# A minibinder against the GlcA/glcB genes antiterminator

The starting design is a 65-residue helical minibinder that lies against a mostly helical surface of the GlcA/glcB genes antiterminator from Staphylococcus carnosus. All structures and changes in binding described here come from computation, and none has been measured.

Target sequence: MSNYVIEKTLNNNVIICTDENQHHEVVLIGKGIGFNKKKGMELSDSVMIDKVYKLEQKKDQDHYKALVEIADDNVLQTIIEAMDIITHADRTVVDKDLMVALTDHILFAYKRIKQHQFIKNPFLIETKQLYSESYQIAVSVIEHLNKLLDIEFPEDEIGFIALHIASSKDDLSLHEVRLTNEIINKSILIMEHDLKYKIDTNSIQYQRFIRHIQFLIRRLQKGEIIQVNDEFGNMLKAHYPLCYNIAVKIIKMMQQHLDVEVYEAELIYLTLHINHFTQQNEKNTNV

Starting design: MVEKFLKFMEDNGVDIESFKNFTDEELFERLESLYLFFLFYSGLTDDNVDEDVEEAKEYIRRKLS

Binder residues are numbered up to 65, and every target residue mentioned is numbered above 200. Most contacts come from the binder's helix 3. At its near end, E25, E26 and E29 gather around the target's F215, close to R211, H212 and R219. In the middle, S33 hydrogen-bonds to the target's H273. Farther along, L36, F37, F40 and Y41 cover a largely hydrophobic patch that includes F232 and L272. Outside this helix, the binder's D47 and D50 form salt bridges with K283 and R208.

Each variant is built on the working design, meaning the best so far, and compared with it.

## Along helix 3

The first variant, S33A, gives a large predicted loss. Serine rests against the target's Y269 and hydrogen-bonds to H273, whereas with alanine the binder cannot be placed reliably. The mutation removes only a hydroxyl, which suggests that this hydrogen bond helps position the helix.

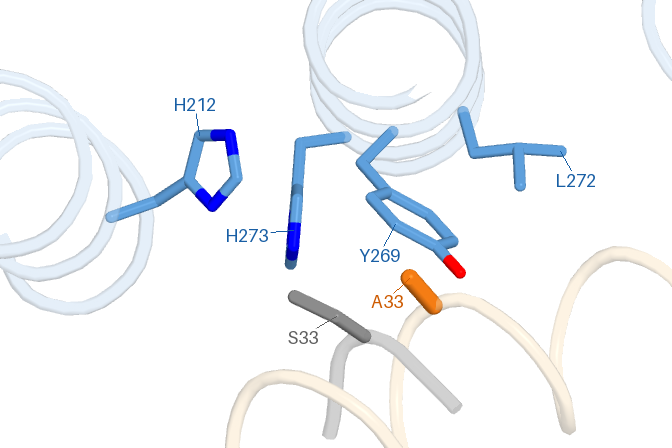
S33A near the target's H212, Y269, L272 and H273, with the old side chain in gray, the new one in orange and target residues in blue. In every panel, a dashed line is a polar contact in that particular model; the text counts only contacts that most of the models share.

E26F is predicted to be strongly deleterious. Glutamate touches the target's F215, and phenylalanine extends that contact to R219 and I226. Elsewhere, however, the binder's E25 loses its salt bridge to R211, and F37 loses contact with I268 and Y269. The ring may gain its contacts at the cost of how the whole helix sits.

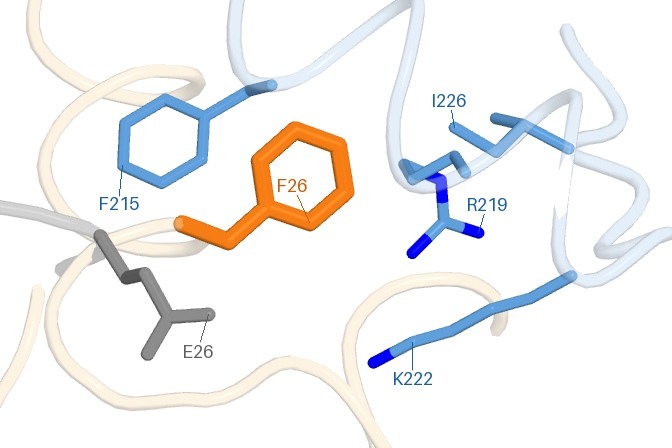
E26F beside the target's F215, R219, K222 and I226.

Combining R30Y with L36D brings a large predicted loss. Originally, R30 forms a salt bridge with the target's E224 while lying near the like-charged R219, and L36 fits against L272, H273 and H276. The variant has no dependable binding arrangement. Burying a carboxylate in place of leucine is probably costly, but the two effects cannot be separated.

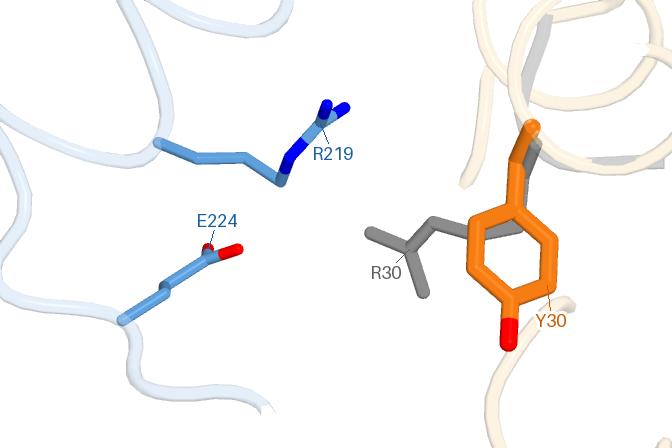
R30Y near the target's R219 and E224, overlaid on the earlier design's pose.

## Positions away from the target

N12Q in helix 1 and D52R in helix 4 together yield a predicted gain, and both enter the working design. Neither position touches the target consistently before or after, so contacts do not explain the result. Glutamine and arginine generally suit helices better than asparagine and aspartate, so an effect on the binder's own fold is possible.

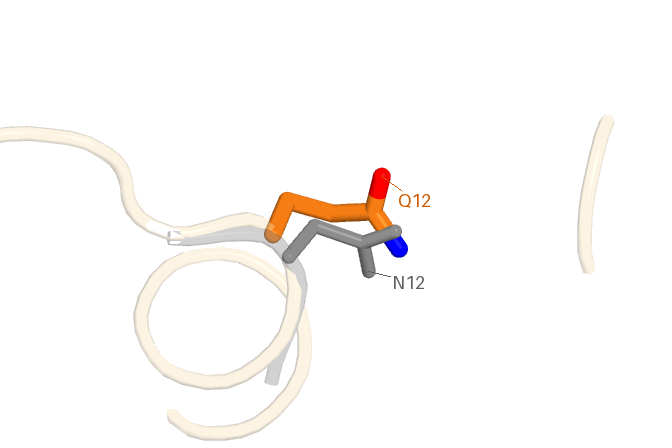
N12Q, with no target residue close enough to be drawn.

## The side facing H212

The pair E29M and L36R is predicted to be highly deleterious. E29 lies against the target's H212 and F215, hydrogen-bonds to H212 and forms a salt bridge with R219. Methionine lacks its carboxylate, while arginine at 36 brings a charge to the surface around L272. Either could explain why the modelled complex becomes uncertain.

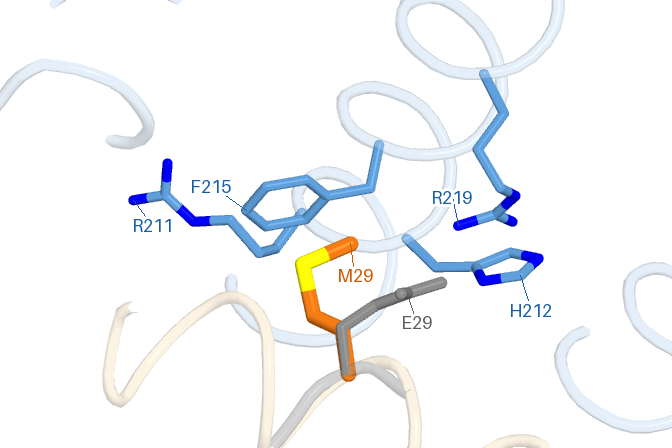
E29M among the target's R211, H212, F215 and R219, superimposed on the earlier design's pose.

F28L with E29F also produces a large predicted loss. Leucine gives up the contact that F28 makes with the target's R208. The new ring at 29 touches R208, R211, H212 and F215 but has neither of glutamate's polar bonds. The binder's E32 moves from H273 to hydrogen-bond with H212, evidently without making up the difference.

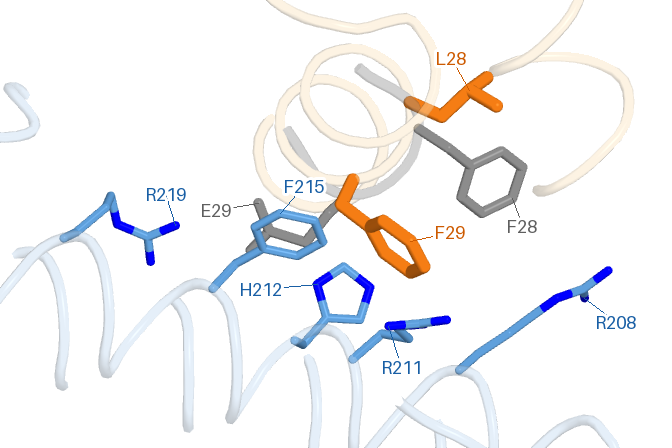
E29F and F28L with the target's R208, R211, H212, F215 and R219.

## The edge at F232

Y41V is predicted to be beneficial and is carried forward. Both tyrosine and valine at this far end of helix 3 touch the target's F232. A compact hydrophobic group seems sufficient, although the unchanged contact does not show why it is preferred.

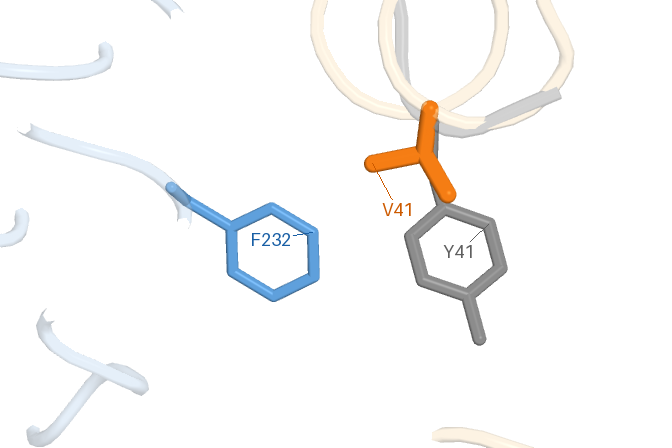
Y41V next to the target's F232.

## Around the two histidines

A large predicted loss follows E29V with R30E. Valine touches the target's R211, H212 and F215, but the hydrogen bond and salt bridge at 29 disappear. Glutamate at 30 removes a positive charge near R219, yet hardly reaches that residue. The binder also shifts, taking S33 away from Y269 and closer against H273, and F40 away from H239.

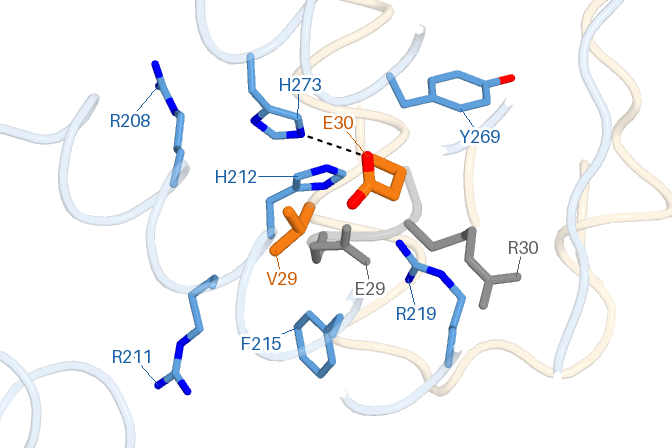
E29V and R30E with target residues including H212, F215, R219, Y269 and H273.

S33T is predicted to be neutral, so the working design retains serine. Threonine keeps both the contact with the target's Y269 and the hydrogen bond to H273. Elsewhere, E25 gains packing against R211 and F40 loses it against H239. Set beside S33A, this supports the inference that the hydroxyl is what matters at 33.

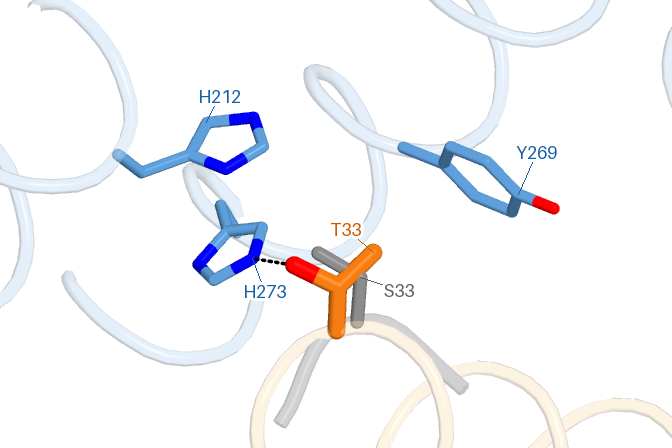
S33T near the target's H212, Y269 and H273.

Together, E26V and E29Y give a predicted loss. Valine preserves the contact of position 26 with the target's F215. Tyrosine spreads over R208, R211, H212 and F215, but its hydroxyl does not reproduce glutamate's bonds to H212 and R219. Broader packing again appears a poor substitute, though valine may share responsibility.

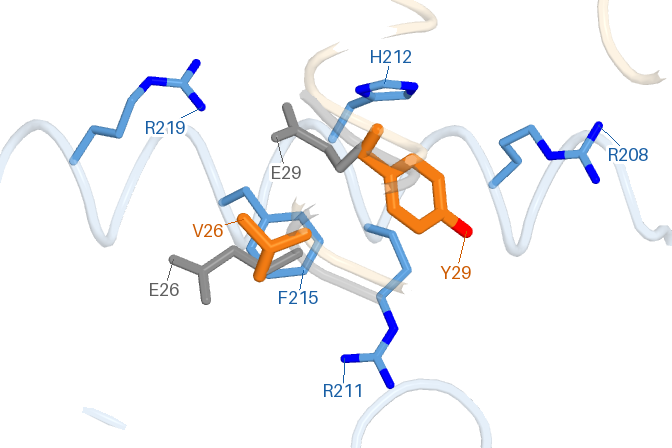
E29Y and E26V beside the target's R208, R211, H212, F215 and R219.

## The patch around L272

The variant carrying E25M and F37S is predicted to be strongly deleterious. Methionine stays against the target's F215 and touches R211, but cannot form the salt bridge. F37 contacts F232, I268, Y269 and L272, whereas serine only grazes Y269 and L272. Although D50 packs closer to R208, the binder gives up both a charge pair and hydrophobic coverage.

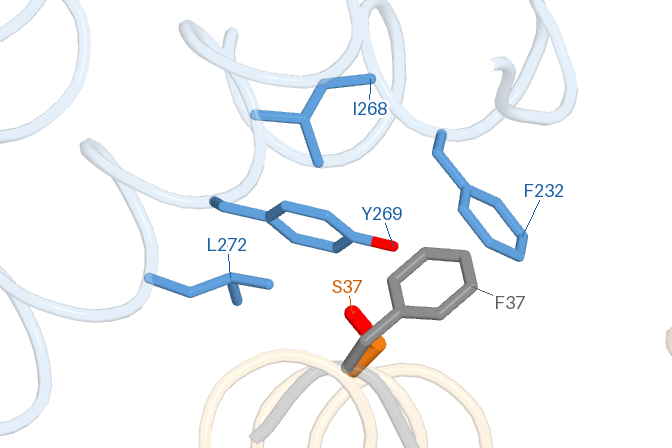
F37S facing the target's F232, I268, Y269 and L272.

F40E paired with D50E causes a large predicted loss, and the binder's placement becomes unreliable. F40 nestles among the target's M235, L236, H239, Y240 and L272, a poor setting for a carboxylate. D50E keeps the charge that pairs with R208 and only lengthens the side chain. F40E is therefore the likelier cause, though it is not tested alone.

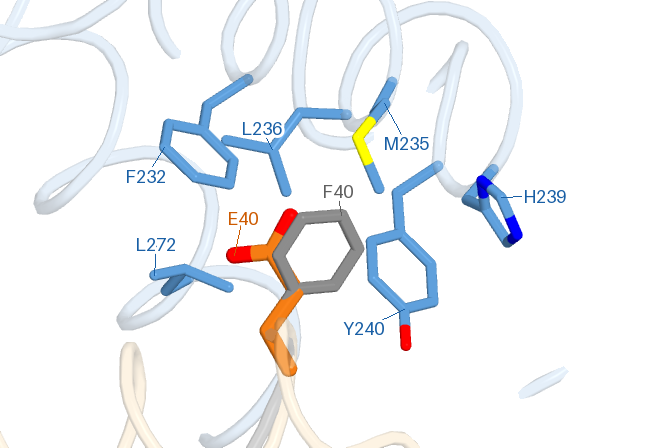
F40E among the target's F232, M235, L236, H239, Y240 and L272, laid onto the earlier design's pose.

## The basic rim from R208 to R219

For F28Y with E29P, the result is a large predicted loss. Tyrosine makes only a marginal contact with the target's R208, and proline retains just the F215 contact of E29. Proline also lacks a backbone NH and may distort helix 3. The binder's E32 picks up a hydrogen bond to H212 and D50 packs closer to R208, apparently too little to compensate.

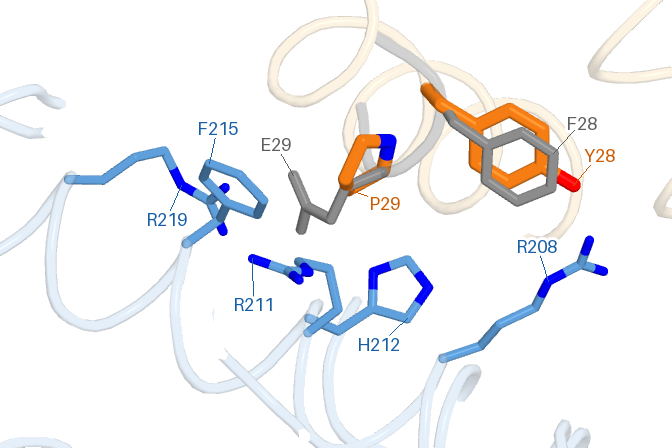
E29P and F28Y with the target's R208, R211, H212, F215 and R219.

R30M alone is predicted to be highly deleterious. Methionine removes the like charge near the target's R219 and adds a contact with the loop residue I226. Both changes look favorable, so the contacts do not account for the result.

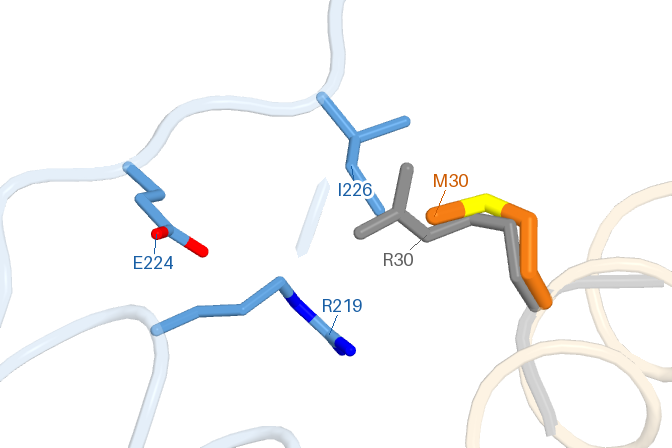
R30M near the target's R219, E224 and I226.

R30F likewise brings a large predicted loss. The arginine lies near the target's R219, while the ring finds no lasting contact. The starting design's salt bridge to E224 hints at a role for the positive charge, but that bridge is not a steady feature of the working design, so the reason remains uncertain.

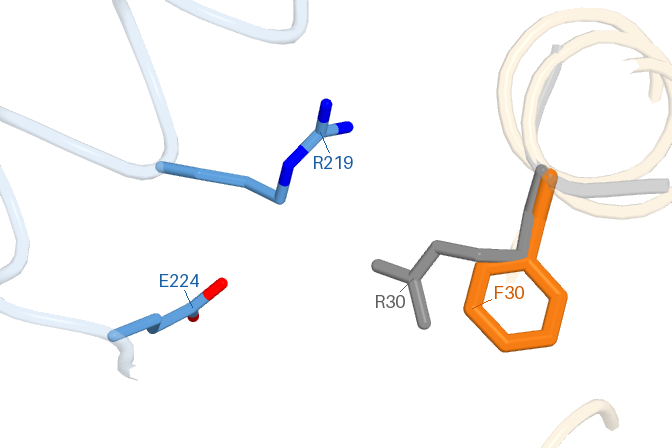
R30F near the target's R219 and E224.

## Across helices 3 and 4

E29D combined with F37L gives a predicted gain, and the working design takes both. Aspartate loses the salt bridge to the target's R219 but keeps the hydrogen bond to H212 and the packing against H212 and F215. Leucine releases I268 while still covering F232, Y269 and L272, and the binder's R30 now touches I226. Both mutations shrink a side chain while preserving its chemistry, which may let the helix settle better. Neither can be credited alone.

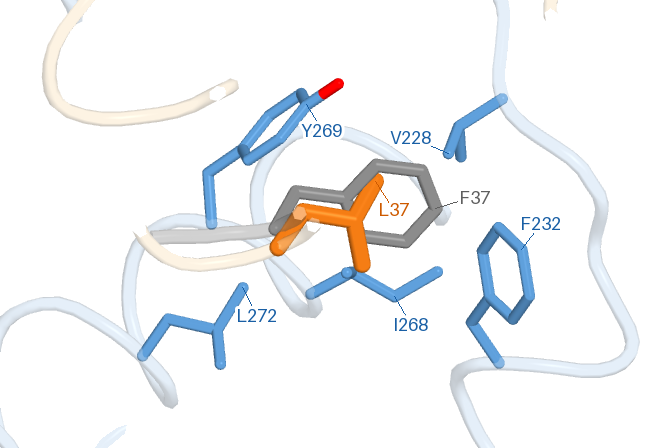
F37L with the target's V228, F232, I268, Y269 and L272.

V49I in helix 4 is predicted to be neutral and is not kept. Valine leans on the target's H276, whereas the larger isoleucine only brushes it. This contact seems to tolerate a modest change in shape.

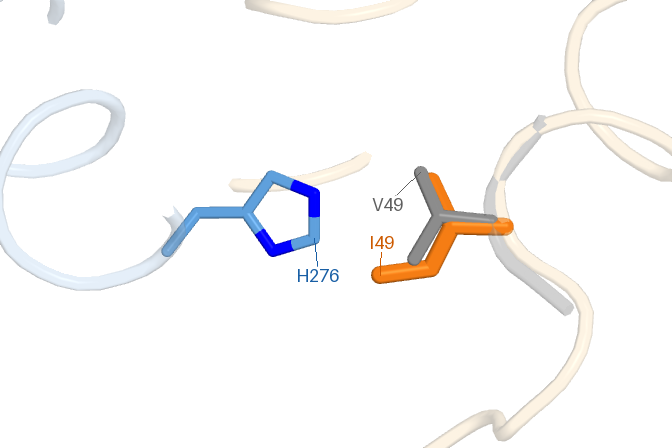
V49I beside the target's H276.

## What the target favors

The best design overall carries N12Q, E29D, F37L, Y41V and D52R. It shows a large predicted gain over the start, and its interface is modelled with confidence.

Final design: MVEKFLKFMEDQGVDIESFKNFTDEELFDRLESLYLLFLFVSGLTDDNVDERVEEAKEYIRRKLS

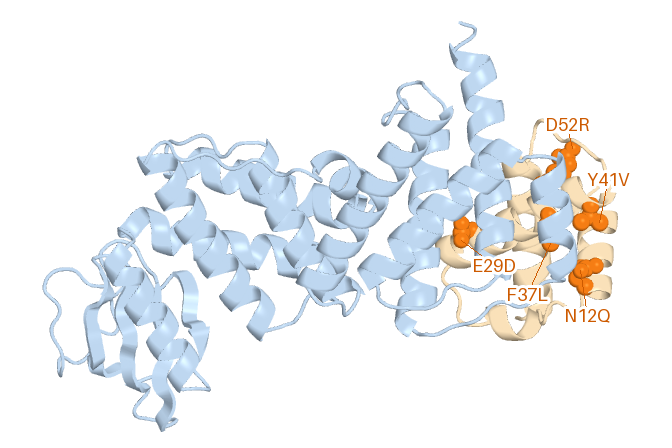
The final complex, with the target in pale blue, the binder in pale orange and side chains that differ from the start as orange spheres.

The predictions favor a helix that combines hydrophobic packing with specific hydrogen bonds. Binder positions 36, 37, 40 and 41 should present nonpolar side chains to the target's surface around F232 and L272. Leucine serves at 36 and 37, phenylalanine at 40 and valine at 41. Variants with a charge at 36 or 40, or serine at 37, all show large predicted losses, although each carries a second mutation.

Position 33 favors a small hydroxyl side chain, serine or threonine, for the target's H273. Position 29 favors a carboxylate for H212, and the salt bridge to R219 appears dispensable. Every variant without that carboxylate is predicted to be deleterious, again always alongside another mutation.

Around the rim, the best design keeps E25, D47 and D50 paired with the target's R211, K283 and R208, and F28 against R208, though none is tested in isolation. The predictions favor keeping arginine at 30 despite the nearby R219. They argue against phenylalanine at 26 and against methionine or phenylalanine at 30, even where these add contacts.